# Reshaping a nanobody against a cyanobacterial DUF2778 protein

Our target was a DUF2778 domain-containing protein from Cyanobacteriota, possibly just one domain of it. The site combined a helix, neighbouring strands and the loops around them, and the binder was a nanobody. Every structure and every effect on binding here was a computational judgement from a predicted interface, and none was measured.

The target sequence: MPLTASSDLIYGSLKLVYRDGQYIDYIATSGCQQWQQPGDEWARGKGPIPAGFDYRIPTTPYWLPTRGIEGFFFHITPDPVSSLGDTRSELGIHFDANAPGSAGCIVLKNFSGWQRFCDRMEAIAKSGIKSIPLSVNYH

The starting nanobody: EVQLVESGGGLVQAGGSLRLFCAASGFTVSEYFIAWLRQAPGKRREWVALINLDGTTQYADSVKDRFTISRDNAKNTVSLQMNSLKPEDTAIYFCARITFSLRYLWGQGTQVTVSS

Predicted complex (target, then binder):
């Protein structure tokens, strides 16, 4: 049975949720520091990942060669997403230890947590599951 | 034994070409991210090229359009074709297996020296 994922800015978390409601929780954030509130998600280049879409996370990342990051990136789909003329694109999950956060992406800031997340995603990928649903929530 | 063995390094004139090979044993190359990294004298080890599980490739800007990484699943090898070599490409080149969580298995490296 497929896992689902959820992100909740109030608790600063990304959860991998099993069918029985048990979950693995990872410390995560989305959006630039000043733009991490509900209602900020359409602040282009700054806001967190928008709620209200049927997102999916691939279980296999790809290498992101951007200088200063040079690491794995889970590209969230659909890409782009739009509402009432506003558009957000290139949303994903990655590691970034920098304090300001990363606009639009779900960011894990603790490296050991990132390694555990990636180990879990590798196990899911190798079981034959290519993507899992992602629910983005704001309270 | 789980290991990577690099070969194909050597001395070459600027503008020349070399092909490096990475032979894997004890695991299947298509189940991991495989990369080439290099370490020039006095510098930190830097990534050069990577082949993803699905076969797509990524390159450092400094080698893009000159180097090509490829994978031969039947031979369980990865190779790096290096064209238009420059003296700044002089380095020890390492093959690496990388897990999703950035855990590395390294080969011993092969020296590439580009003379002007």
């Amino acid at each position: 049975m497929p896992l689902t994922a959820s992100s909740d800015l109030i608790y600063g978390s990304l959860k991998l949720v099993y069918r029985d409601g048990q979950y693995i929780d990872y410390i995560a954030t989305s959006g630039c520091q000043q733009w991490q509130q509900p209602g900020d998600e359409w602040a282009r280049g700054k806001g967190p990942i928008p709620a209200g879409f049927d997102y999916r996370i691939p279980t296999t990342p790809y290498w992101l060669p951007t200088r200063g990051i040079e690491g794995f990136f889970f590209h969230i789909t659909p890409d782009p997403v739009s509402s009432l003329g506003d558009t957000r694109s290139e949303l994903g999950i990655h590691f970034d230890a920098n304090a300001p956060g990363s606009a639009g992406c779900i960011v894990l800031k603790n490296f050991s947590g990132w390694q555990r997340f990636c180990d879990r995603m590798e196990a899911i990928a190798k079981s034959g599951i290519k993507s899992i649903p992602l629910s983005v929530n704001y309270h | 034994e789980v290991q990577l063995v690099e070969s194909g390094g050597g001395l070459v004139q600027a503008g020349g070409s070399l092909r490096l090979f990475c032979a894997a044993s004890g695991f299947t190359v298509s189940e991991y991210f495989i990369a080439w990294l290099r370490q020039a004298p006095g510098k930190r080890r830097e990534w050069v090229a990577l082949i993803n599980l699905d076969g797509t490739t990524q390159y450092a800007d400094s080698v893009k359009d000159r180097f090509t990484i490829s994978r031969d699943n039947a031979k369980n090898t990865v190779s790096l074709q290096m064209n238009s070599l420059k003296p700044e490409d002089t380095a020890i080149y390492f093959c690496a297996r990388i897990t999703f969580s950035l855990r590395y298995l390294w080969g011993q490296g092969t020296q590439v020296t580009v003379s002007s």

Residues are numbered sequentially along each chain, with no antibody numbering scheme. In the starting model, the nanobody's CDR3 loop lay against the target's helix, with binder Phe100 reaching from target Pro61 across to Met121 and Ala125. The target's Trp63 met binder Trp47, Leu50 and Leu102, and its Phe72 met binder Phe33, Ile98 and Leu102. Each step made one mutation in the best design so far.

## Phe33Trp

Phe33Trp, in CDR1, had a neutral influence on predicted binding. The phenylalanine had rested on target Pro61 and Phe72. The larger tryptophan kept Phe72 but exchanged Pro61 for Thr60, while binder Asn52 and Ser101 lost hydrogen bonds and other contacts shifted. The extra ring seemed to rearrange the interface without improving it, so Phe33 stayed.

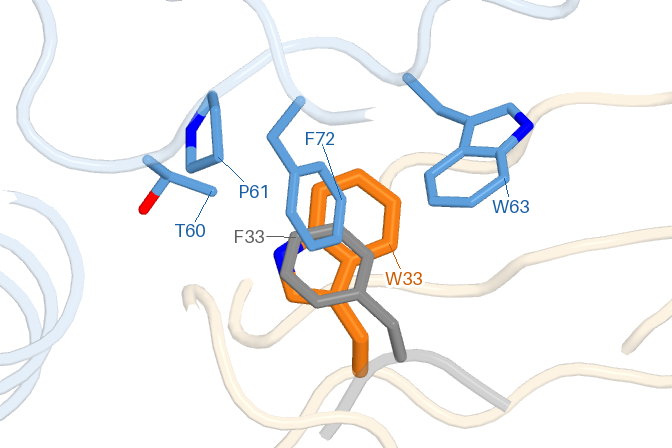
Phe33Trp beside target Thr60, Pro61, Trp63 and Phe72, with the old side chain gray, the new one orange and target residues blue. Only one of the repeated predictions is pictured each time, with dashes for its possible hydrogen bonds; the text counts only contacts that most of the models share.

## Ser101Thr

The Ser101Thr variant was predicted to be a far weaker binder than the best design so far. This CDR3 serine had sat against target Gln115, hydrogen bonding to it through the backbone and also to Asp119. With threonine, the model found no reliable binding arrangement. Threonine retains a hydroxyl, so its added methyl may have crowded the helix or strained the loop. Serine stayed.

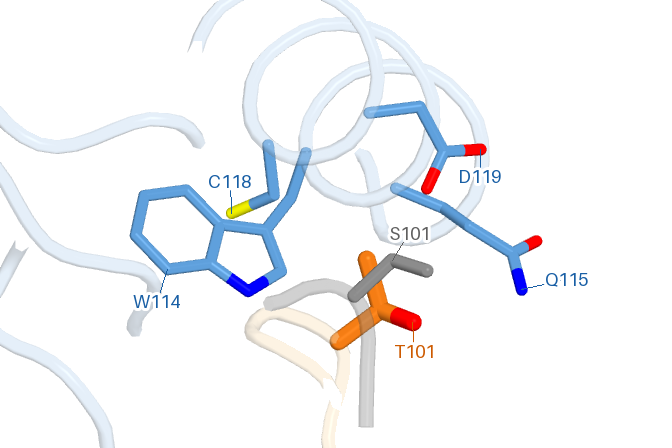
Ser101Thr with target Trp114, Gln115, Cys118 and Asp119.

## Arg103Lys

With Arg103Lys, also in CDR3, the modelled grip was no tighter or looser than before. Arginine had formed a salt bridge with target Asp119, whereas the shorter lysine only grazed it. That bridge apparently contributed little, as can happen when charges are exposed to water. Arg103 remained.

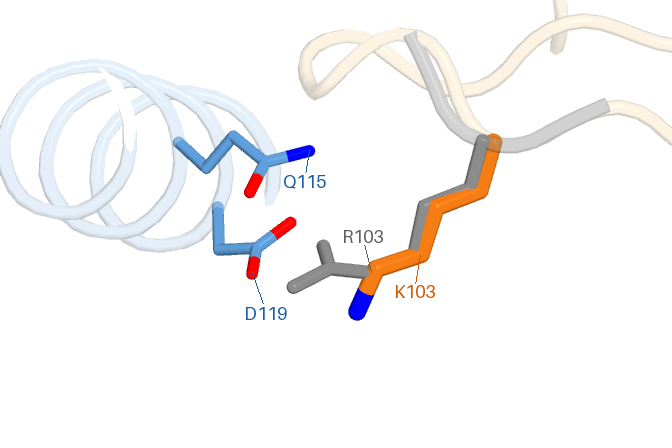
Arg103Lys with target Gln115 and Asp119.

## Phe100Tyr

For Phe100Tyr, the affinity prediction came back flat. Phenylalanine had nestled among target Thr60, Pro61, Cys118, Met121, Glu122 and Ala125. Tyrosine kept most of that packing, reached Phe74, and hydrogen bonded to Thr60 and the backbone of Thr59. However, it lost Ala125 and a backbone hydrogen bond to Glu122. The gains and losses may have cancelled, and Phe100 was retained.

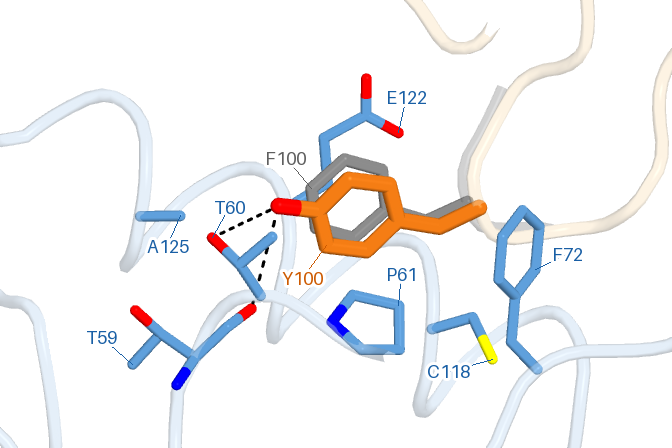
Phe100Tyr among target Thr59, Thr60, Pro61, Phe72, Cys118, Glu122 and Ala125.

## Gln58Met

As for Gln58Met, in CDR2, the binder was expected to bind about as well as before. Glutamine had leaned on target Trp63 and Pro65, while methionine merely brushed Trp63. A greasier side chain thus found no better fit, and the lost packing seemed to matter little. Gln58 stayed.

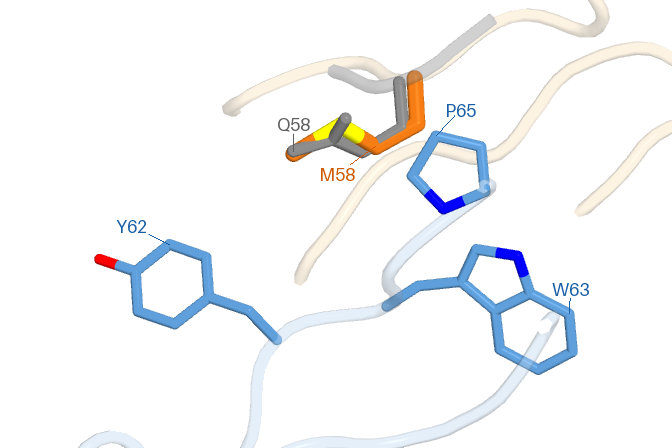
Gln58Met with target Tyr62, Trp63 and Pro65.

## Leu53Asn

Leu53Asn, also in CDR2, left predicted binding essentially unchanged. Leucine's packing against target Thr60 became a hydrogen bond from asparagine. Nearby, binder Phe33 and Gln58 picked up packing, while Asn52 lost its hydrogen bond to the backbone of target Trp63. Threonine offers both a methyl and a hydroxyl, which may be why either partner served. Leu53 was kept.

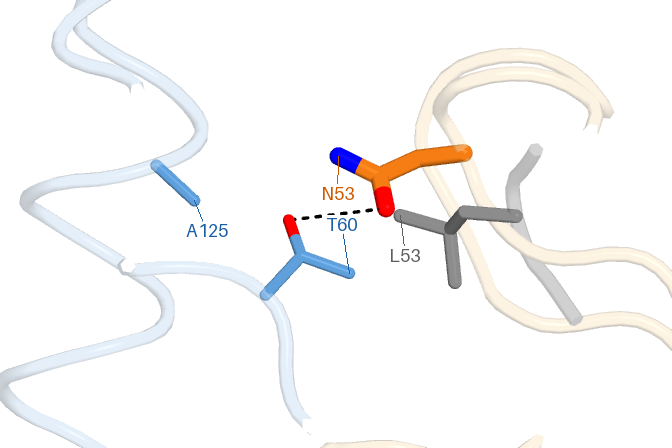
Leu53Asn with target Thr60 and Ala125.

## Ser101Leu

The Ser101Leu variant was computed to be a much weaker binder than the best design so far. Where serine had engaged target Gln115 and Asp119, leucine left the model unable to place the nanobody with confidence. Both polar threonine and nonpolar leucine had now fared badly here, suggesting that the trouble was size. Serine stayed again.

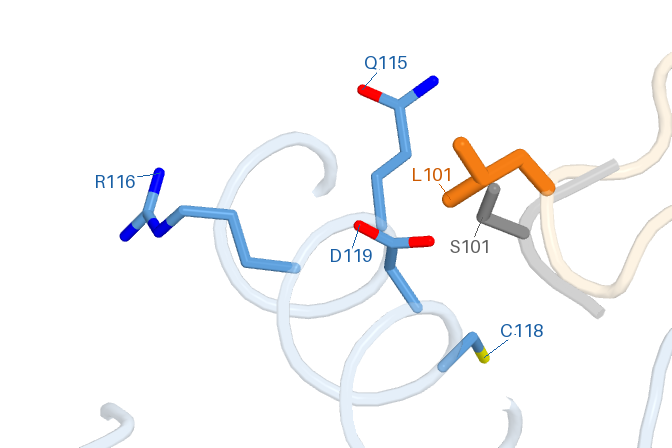
Ser101Leu with target Gln115, Arg116, Cys118 and Asp119.

## Tyr104Asn

The Tyr104Asn variant's predicted grip was looser than before. This CDR3 tyrosine had only skimmed target Trp63, yet asparagine gave no dependable pose. So faint a contact did not explain the loss, and the ring may instead have supported the loop's shape. Tyr104 remained.

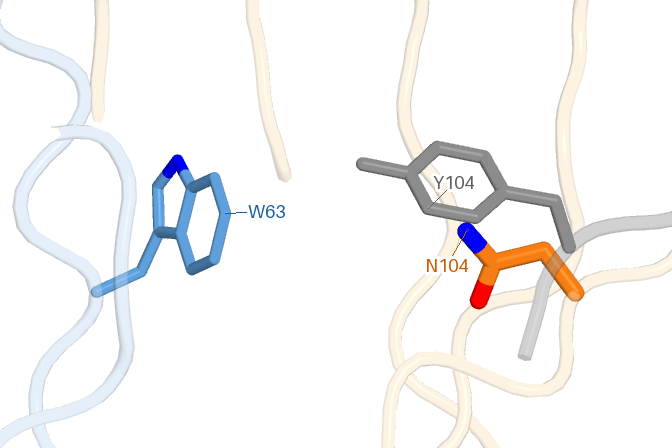
Tyr104Asn near target Trp63.

## Glu31Met

For Glu31Met, in CDR1, predicted affinity went up. Glutamate had hardly reached target Lys126, despite their opposite charges. Methionine packed against that lysine and made a backbone hydrogen bond to it. Lysine has a long hydrocarbon stem, which plausibly suited a flexible, nonpolar neighbour. Binder Phe33 also gained target Thr60, while Leu53 lost its packing there and Asn52 lost its hydrogen bond to Trp63. Met31 was carried forward.

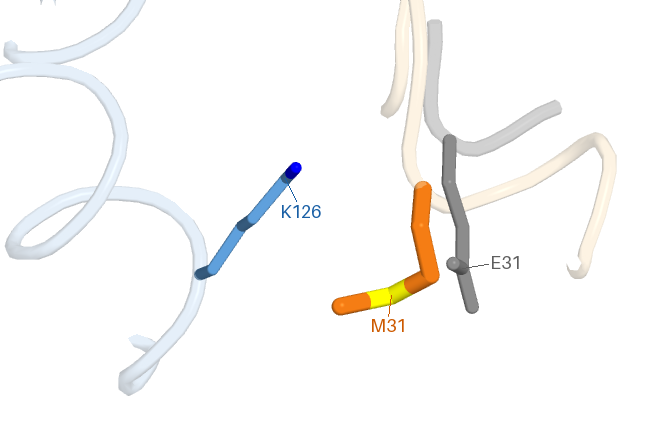
Glu31Met beside target Lys126.

## Thr99Arg

As for Thr99Arg, in CDR3, the binder ended up binding better in the prediction. Threonine had made only glancing contact with target Phe72 and Glu122. Arginine lay along Glu122 and formed a salt bridge with it, although this brought its charge near the target's positive Lys126. Binder Tyr32 also gained a hydrogen bond to Lys126, and Leu102 settled against target Gly71. Any of these gains could have contributed. Arg99 joined Met31 in the best design so far.

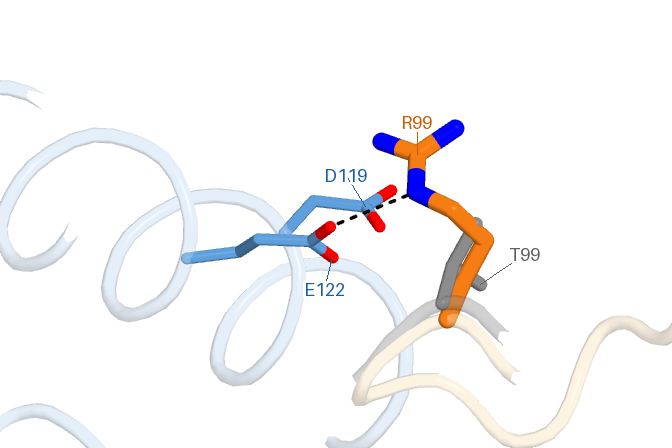
Thr99Arg with target Asp119 and Glu122.

## Thr56Ile

Thr56Ile, in CDR2, favored binding in the model. Neither residue made a lasting contact with the target, so direct packing could not explain it. Elsewhere in the loop, binder Asn52 came to rest on target Thr60, and binder Asp54 formed a salt bridge with target Lys130. Isoleucine may have helped by repositioning its neighbours. Ile56 was carried forward too.

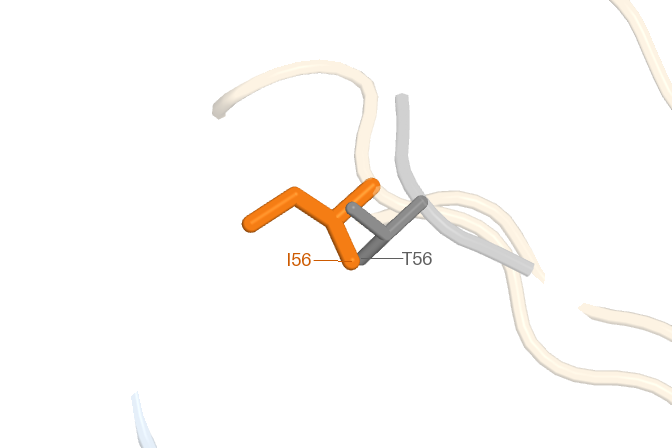
Thr56Ile, with no target residue close enough to be drawn.

## Asn52Asp

The Asn52Asp variant was no different in predicted binding from the best design so far. Both side chains packed against target Thr60 from CDR2. They are nearly identical in shape, and the new negative charge found no partner, which probably explained the tie. Asn52 stayed.

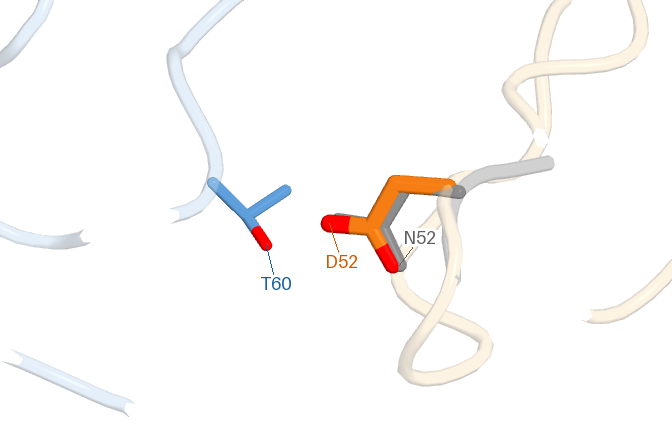
Asn52Asp beside target Thr60.

## Leu53Met

With Leu53Met, the computed grip neither tightened nor loosened. By now, leucine was only lightly touching target Thr60, Ala125 and Lys126. Methionine packed against Ala125, but to no evident benefit. Together with the earlier asparagine, this suggested a forgiving position, and Leu53 remained.

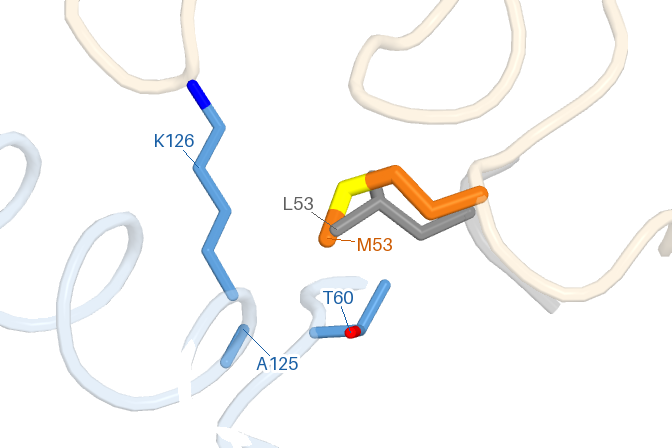
Leu53Met with target Thr60, Ala125 and Lys126.

## Arg99Ser

For Arg99Ser, predicted affinity held level. Serine gave up the packing and salt bridge with target Glu122, just grazing it and Phe72, and binder Leu102 lost target Gly71. The charge near target Lys126 also disappeared.

Since serine matched arginine, the salt bridge alone was an unlikely explanation for the earlier gain. Its attraction may have been offset by repulsion from Lys126, or the real benefit may have been removing the branched threonine from the loop. Arg99 was retained.

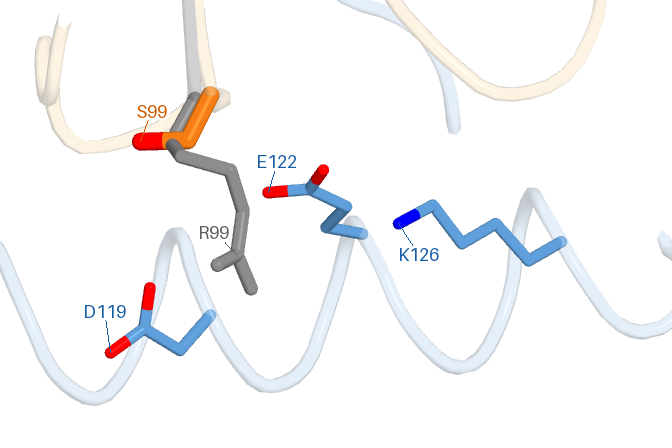
Arg99Ser with target Asp119, Glu122 and Lys126.

## Arg103Gln

As for Arg103Gln, the binder was expected to do about as well as before. Arginine had been hydrogen bonding to target Gln115 as well as bridging to Asp119, and glutamine held no stable contact at all. Like the lysine result, this implied that these polar contacts were dispensable. Arg103 stayed.

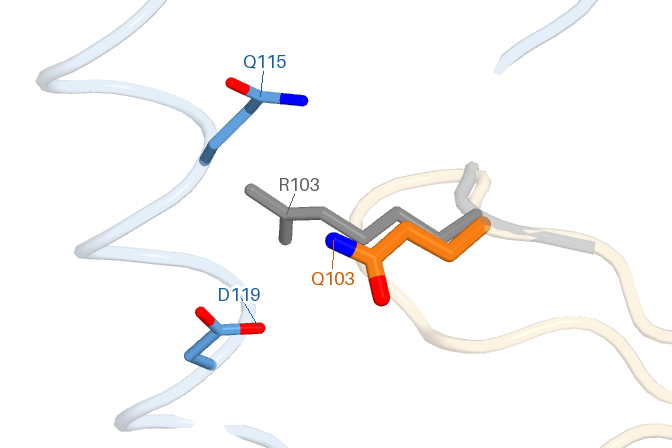
Arg103Gln with target Gln115 and Asp119.

## The resulting design

The best design overall carried Glu31Met, Thr56Ile and Thr99Arg. It was predicted to bind far better than the starting nanobody, although confidence in its modelled interface was only moderate.

Its sequence: EVQLVESGGGLVQAGGSLRLFCAASGFTVSMYFIAWLRQAPGKRREWVALINLDGITQYADSVKDRFTISRDNAKNTVSLQMNSLKPEDTAIYFCARIRFSLRYLWGQGTQVTVSS

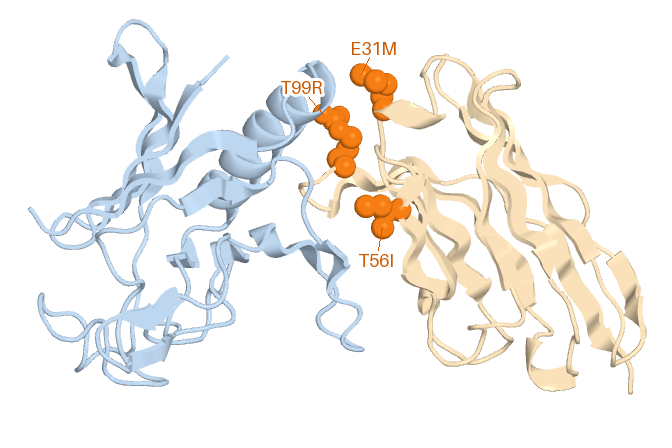
The whole final complex, with the target pale blue, the binder pale orange and the side chains that differ from the start as orange spheres.

## What this target wants from a binder

The predictions favored an aromatic ring at binder position 100, lodged between the target's Thr60–Pro61 loop and its helix, and another at 33, over Phe72. Tyrosine at 100 and tryptophan at 33 were tolerated but added nothing. Binder Trp47, Leu50, Ile98 and Leu102 supplied hydrophobic cover for target Trp63 and Phe72, though they were never varied.

Around that core, the models preferred methionine to glutamate at binder position 31, against target Lys126. They preferred isoleucine to threonine at 56, apparently for an indirect effect on CDR2. At 99, arginine beat threonine and serine did about as well as arginine, so a positive charge did not appear necessary. Positions 52, 53, 58 and 103 accepted every substitution tried, and gaining or losing a contact there made little predicted difference.

Above all, the predictions argued against enlarging binder Ser101 beside the target's helix, where even an added methyl was very costly. They also favored keeping the ring of binder Tyr104, however little of the target it touched.